# Interface edits in a minibinder against a Campylobacter concisus relaxase domain

The surface covered by the starting binder combines a hydrophobic patch, formed by strands and a helix, with flanking loops bearing aromatic, polar and basic side chains. It belongs to a relaxase/mobilization nuclease domain-containing protein from Campylobacter concisus.

Target sequence: MLVKFLRTYTGGGLGSINYLLNERKAAGTARVIKGDENLTRAIIKGITYKQKTCFGVLSFEEKYDFLTEEQKLKIIKDFERALLGEYMLERTNVLWVEHSDKDGRLELNFLIPKR

Starting binder, a helical design of 87 residues: MSLEEESLNFSYNVRKSPGTASEELKKLEKLAKKIKKAERKGASKAKMYKIKILMMRAIIYYIMMLGDESSKKEQKRLDKIIDELFN

Co-folded model of the target and the binder:
């Protein structure tokens, strides 16, 4: 498992969520695995700041079906706790999107609106 | 103080009593240089993973607490830290 923390966005945070979902949903290579897409879009729309989101990826060498749903959710839960700590964990909305468009390799993308 | 402790202290202090975005970014840059130095000196893979997760937390806390006060130049400096440590 390789962890990447990709960038702070100054453009619309909606561009990030559209990148994560729109084109790959049609091809069947992206899905929301945890969190609420509609809530995340609504939060981003309410942000007046230039930097609206934080974005990162857990990248795996294994195929998307190497892990069960429960195993993926445990990885996500453990990572969120390590990443955010006790204070931010309860104060932060995180959207998780699974990608498999690169030869079926598992990628767990996370998007954190700044509020 | 270990790099783990420095990273945790940054997150705590930026939440409780931050300086300006510029001042806190300088602290992140110093911490990033120390982490890169430890990596070049052959710190264990397990130790580096823990340090980098806590550093990523520190960066997230900076962004959440101070990101909107930062200039475009400071945002590019932060992106450089991210690229050097994580990409």
């Amino acid at each position: 498992m390789l962890v990447k923390f990709l960038r702070t966005y100054t453009g619309g945070g909606l561009g990030s969520i559209n990148y994560l979902l729109n084109e790959r949903k049609a091809a069947g290579t992206a899905r929301v695995i945890k969190g609420d897409e509609n809530l995340t879009r609504a939060i981003i729309k309410g942000i007046t700041y230039k930097q609206k989101t934080c974005f990162g990826v857990l990248s795996f060498e294994e195929k998307y079906d190497f892990l069960t749903e429960e195993q993926k959710l445990k990885i996500i839960k453990d990572f969120e706790r390590a990443l955010l700590g006790e204070y931010m964990l309860e104060r932060t909305n995180v959207l998780w999107v699974e990608h498999s468009d690169k030869d079926g390799r598992l990628e767990l993308n996370f998007l954190i609106p700044k509020r | 103080m270990s790099l783990e402790e420095e990273s945790l202290n940054f997150s705590y202090n930026v939440r409780k009593s931050p300086g300006t975005a510029s001042e806190e970014l300088k602290k992140l840059e110093k911490l990033a240089k120390k982490i890169k130095k430890a990596e070049r000196k052959g710190a264990s893979k397990a130790k580096m993973y823990k340090i980098k997760i806590l550093m990523m937390r520190a960066i997230i806390y900076y962004i959440m607490m101070l990101g909107d006060e930062s200039s475009k130049k400071e945002q590019k400096r932060l992106d450089k830290i991210i690229d050097e440590l994580f990409n």

All structures and changes in binding were computed, not measured, and reflect how a predictive model rated each variant's interface. Each step edited the best design so far, called the reference.

## 1. D79L

Binder D79, in helix 4, only grazed target R7 and T8. With D79L the modelled interaction got weaker, and the starting design remained the reference. Leucine rested against target R7, but removing a carboxylate beside a basic residue may have cost more than this packing returned.

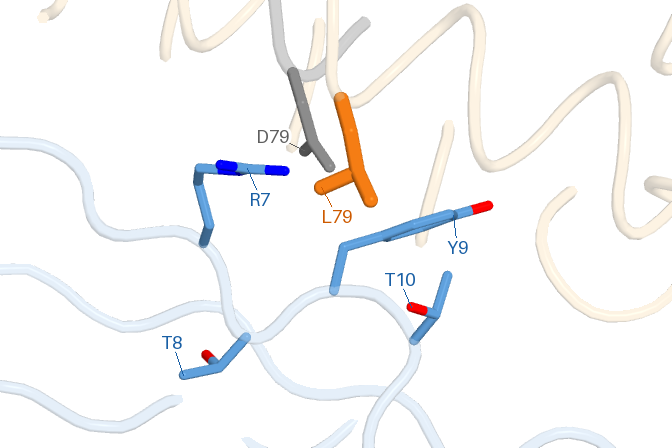
D79L beside target R7 and T8, with the old side chain gray, the new one orange and target residues blue. In every panel, a dashed line is a polar contact in that particular model; a bond that most other predictions lack is treated as absent in the text.

## 2. R57H/D68N

Both edits lay in helix 3, where R57 hydrogen-bonded to the backbone of target A82 and touched L83 and L84, while binder D68 met target Y49 and formed a salt bridge with K114. The variant ranked far lower and could not be placed reliably. Histidine's shorter reach or asparagine's lack of charge could have been responsible.

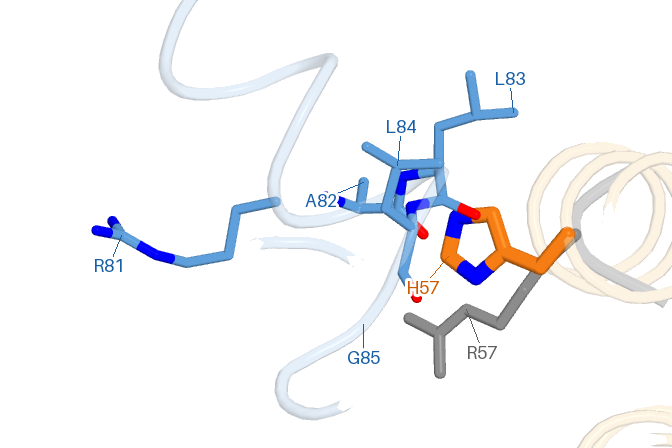
R57H near target A82, L83 and L84, with the variant laid onto the earlier pose.

## 3. Y61H/I63N

In the same helix, Y61 hydrogen-bonded to the backbone of target L84 and lay against L84 and M88; binder I63 touched target T8, C54 and K114. The modelled interaction became much weaker, with no dependable pose. Both replacements were more polar and probably suited the patch poorly, although their effects were not separated.

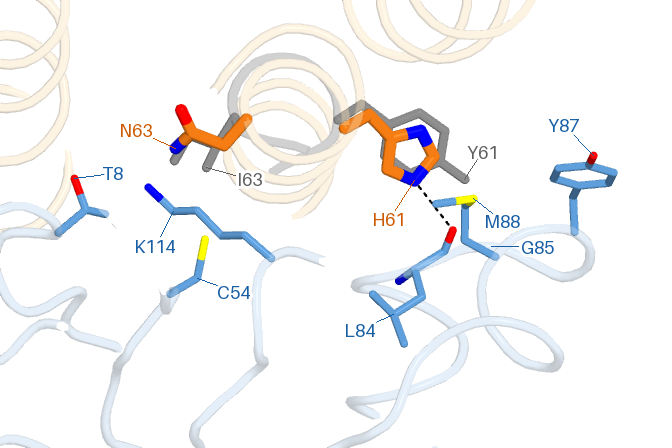
Y61H/I63N with target C54, L84, M88 and K114.

## 4. I35V

I35, in binder helix 2, had no persistent contact with the target. I35V left the ranking essentially unchanged and was not kept. Binder I60 gained contact with target L84, but valine itself stayed outside the interface, which presumably made the shortening harmless.

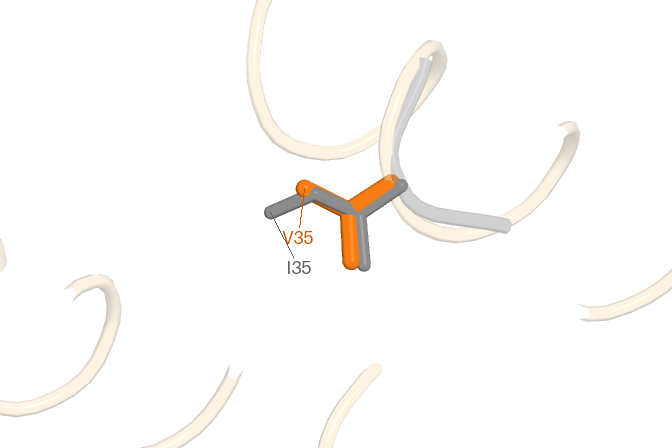
I35V, with no target residue close enough to draw.

## 5. I63Y

This edit placed tyrosine where binder I63 met target T8, C54 and K114. It ranked far below the reference, and the binder's placement became uncertain. The large ring may not have fitted a site suited to a compact hydrophobic side chain.

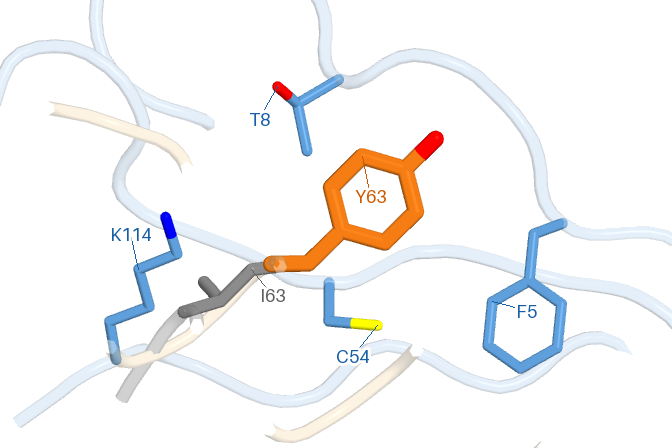
I63Y among target F5, T8, C54 and K114.

## 6. R15Y/I82T

R15, in helix 1, lay against target Y87, and I82, in helix 4, against target F5. The modelled interaction got stronger, making R15Y/I82T the reference.

Y15 touched target Y87 and M88 and hydrogen-bonded to R91, whereas binder T82 scarcely reached target F5. Binder Y12 and Y61 also joined target Y87, although binder M64 lost target M88. An aromatic cluster around Y87 plausibly explains the gain, but neither edit was tested alone.

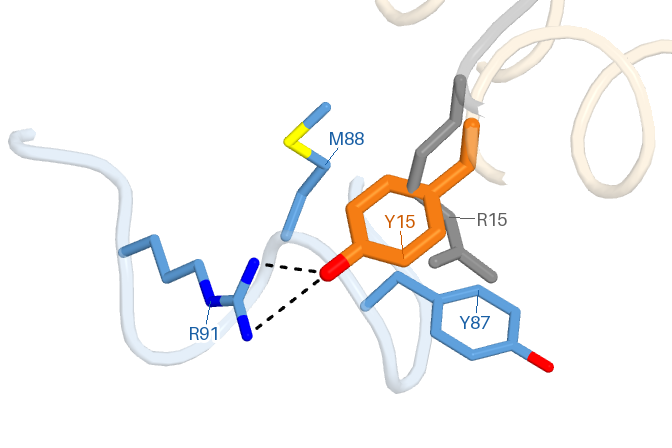
R15Y beside target Y87, M88 and R91.

## 7. I63T

In the new reference, binder I63 touched target C54. Threonine made the modelled interaction far weaker and left no trustworthy pose. It branches like isoleucine but is smaller and polar, suggesting, alongside the tyrosine result, that both size and hydrophobicity mattered here.

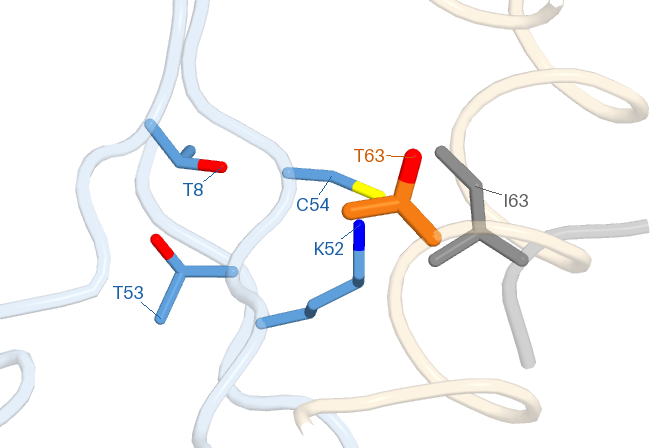
I63T near target T8 and C54, with the variant superimposed on the earlier pose.

## 8. R57Y

Binder R57 still hydrogen-bonded to the backbone of target A82 and leaned on L83. R57Y ranked much lower, without a reliable placement. As with histidine, a ring probably could not reproduce arginine's flexible reach to the backbone.

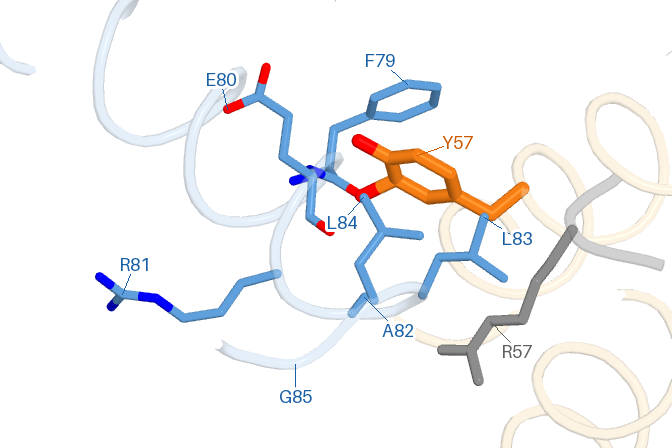
R57Y alongside target A82, L83 and L84.

## 9. T82E

Binder T82 made only marginal contact with target F5. Glutamate strengthened the modelled interaction, and T82E was carried forward.

The pose shifted, with E82 touching target Q51 and forming a salt bridge with K114. In helix 3, I53 exchanged target A82 for L83, M56 reached target C54, and R57 gained a hydrogen bond to the backbone of target L83. The new charge pair probably favored this seating.

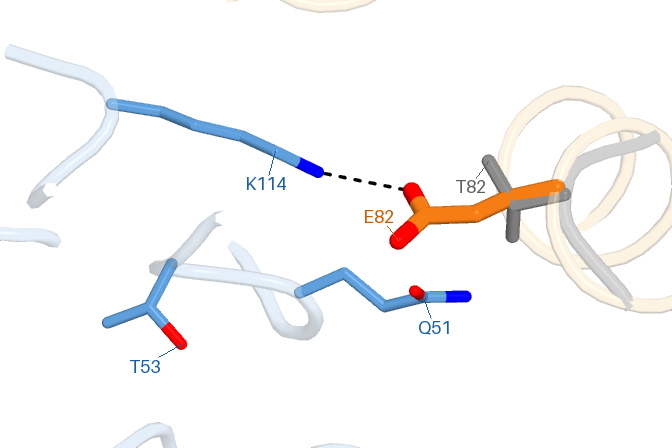
T82E with target Q51 and K114, the old binder laid onto the new pose.

## 10. D83Y

The neighboring binder residue, D83, brushed target Q51. D83Y ranked far lower. Tyrosine packed against and hydrogen-bonded to target R7, and other contacts appeared, but binder Y12 lost target Y87, while binder I60 and Y61 lost their packing against target L84. Engaging R7 may have drawn the binder away from more valuable contacts.

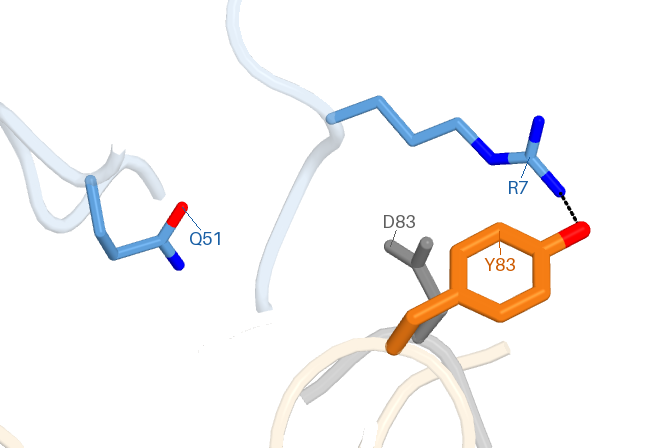
D83Y with target R7 and Q51.

## 11. E82A

Binder E82 touched target Q51 and paired with K114. On truncation to alanine, the modelled interaction weakened sharply and the pose became uncertain. Alanine cannot form the salt bridge, which supports the inference that this pair anchored the shifted pose.

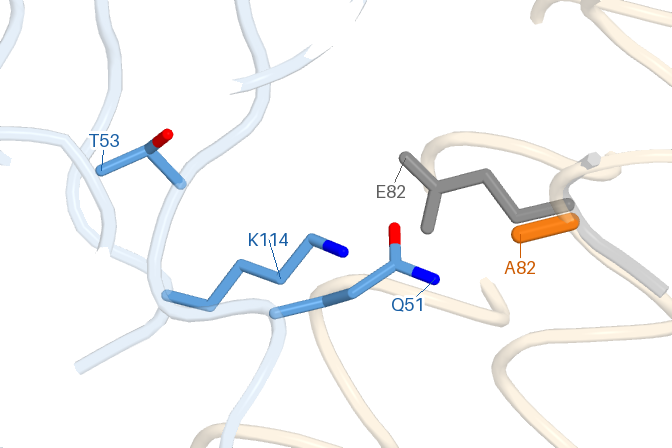
E82A near target Q51 and K114, with the variant overlaid on the earlier pose.

## 12. D79M

Binder D79 now lay against target K50 and Q51, hydrogen-bonding to the latter. D79M fell far below the reference. Methionine preserved the packing but not the hydrogen bonding; binder Y12 also lost target Y87, and contacts with target L84 thinned. As with leucine, a nonpolar side chain seemed a poor substitute for aspartate in polar, basic surroundings.

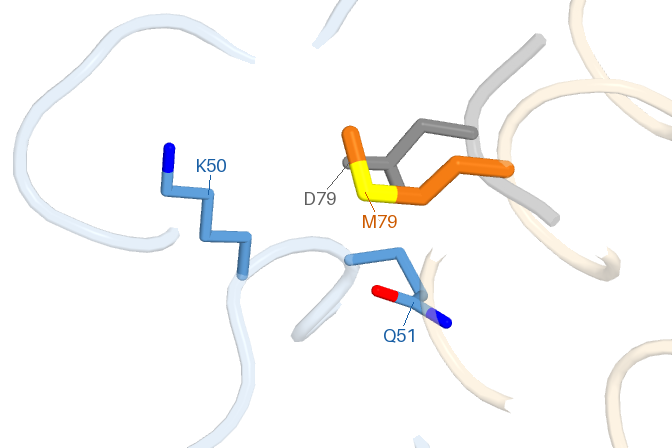
D79M against target K50 and Q51.

## 13. Y15K

Binder Y15 touched target Y87 and R91 and hydrogen-bonded to R91. Lysine gave a much weaker modelled interaction. It retained only Y87, like the original arginine, and nearby contacts with target L84, Y87 and M88 were lost. Tyrosine's ring and hydroxyl probably suited this loop better than a positive charge near R91.

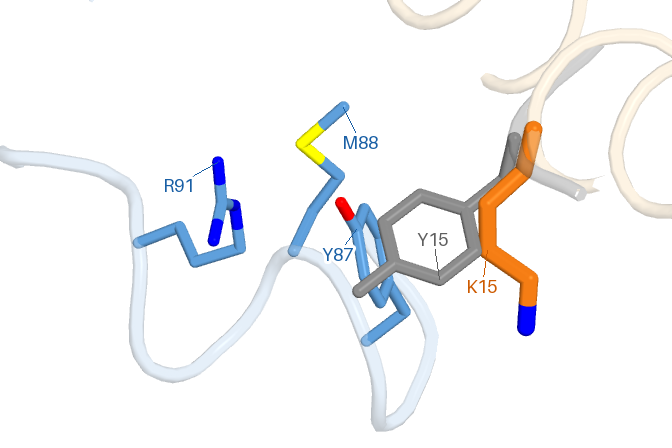
Y15K beside target Y87, M88 and R91.

## 14. I60V/I63T

In helix 3, I60 covered target C54, L83 and L84, while I63 now met target Y49 and K114. The pair of edits ranked far lower. V60 reached only C54, T63 kept both partners, and binder R57 and Y61 lost hydrogen bonds to the target backbone. Reduced hydrophobic bulk was a likely cause, but valine's share is unclear because I63T had already been damaging alone.

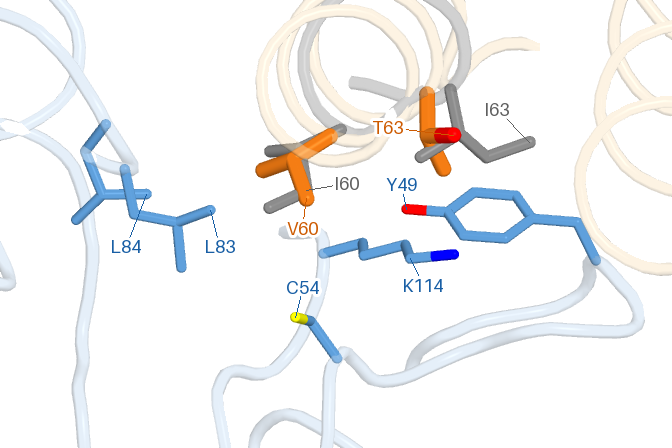
I60V/I63T with target Y49, C54, L83, L84 and K114.

## 15. S7L

S7, in binder helix 1, made no lasting target contact. S7L ranked higher and became the reference. Leucine also stayed off the target. Elsewhere, binder I53 gained target F79 and binder D68 gained target T48 and Y49, while some other contacts disappeared. The contacts do not directly explain the gain; leucine may have stabilized the helix.

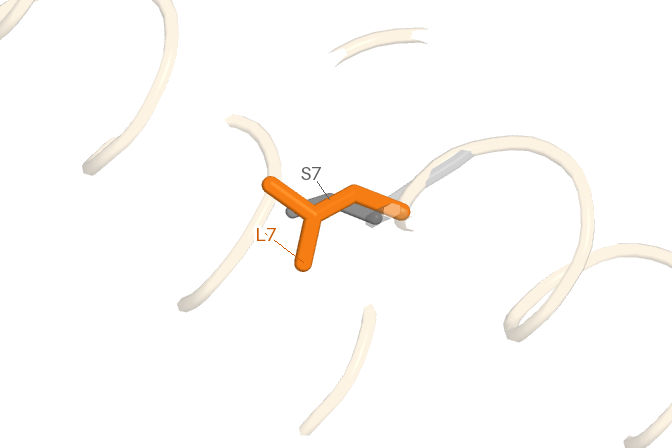
S7L, with no target residue near enough to show.

## 16. Y12E

Y12, also in helix 1, rested on target Y87. With Y12E the modelled interaction stayed about the same, so the reference was retained. Glutamate kept the packing, and both it and binder K16 hydrogen-bonded to Y87, while binder D68 lost its bond to target T48. These changes may have offset one another.

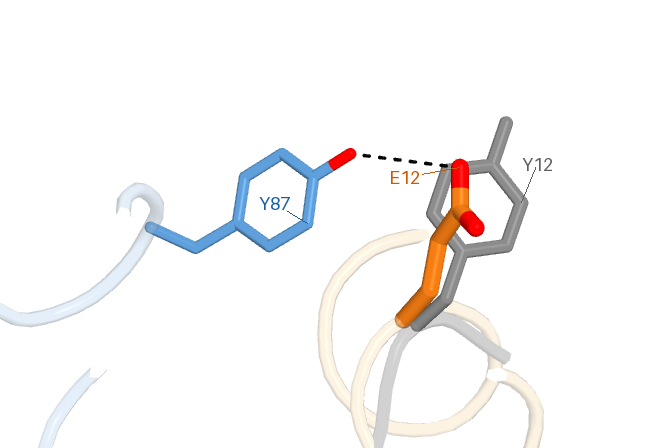
Y12E next to target Y87.

## The resulting design and the target's preferences

The best design came from step 15. It carried S7L/R15Y/I82E relative to the start, ranked far higher, and had a confidently predicted interface.

Final sequence: MSLEEELLNFSYNVYKSPGTASEELKKLEKLAKKIKKAERKGASKAKMYKIKILMMRAIIYYIMMLGDESSKKEQKRLDKIEDELFN

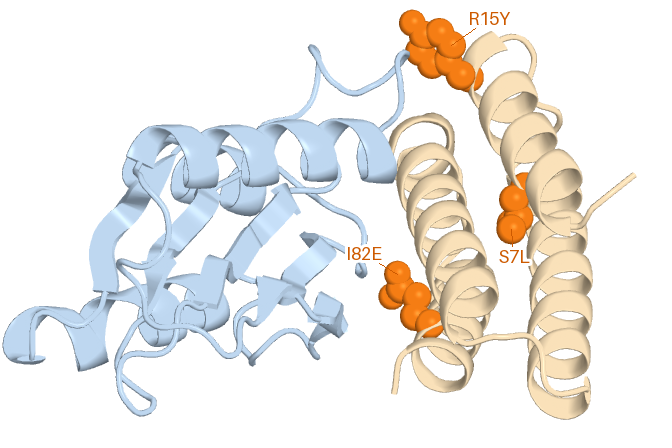
The final complex, with the target pale blue, the binder pale orange and side chains differing from the start as orange spheres.

The predictions favor a hydrophobic face on binder helix 3, with I53, M56, I60 and M64 covering target F5, C54, F79, L83, L84 and M88. Alongside it, they favor arginine at 57 and tyrosine at 61 for hydrogen bonds to the target backbone, and isoleucine at 63, although positions 60 and 61 were edited only in pairs. On one flank, tyrosine at 15 suits target Y87, M88 and R91. On the other, carboxylates at 79 and 82 suit target K50, Q51 and K114. Leucine is favored at 7 without touching the target, and position 12 accepts tyrosine or glutamate.

The predictions disfavor rings at 57, polar or bulky replacements at 63, lysine at 15, nonpolar side chains at 79 and alanine at 82. They also disfavor tyrosine at 83, whose new contacts came with losses around target L84 and Y87.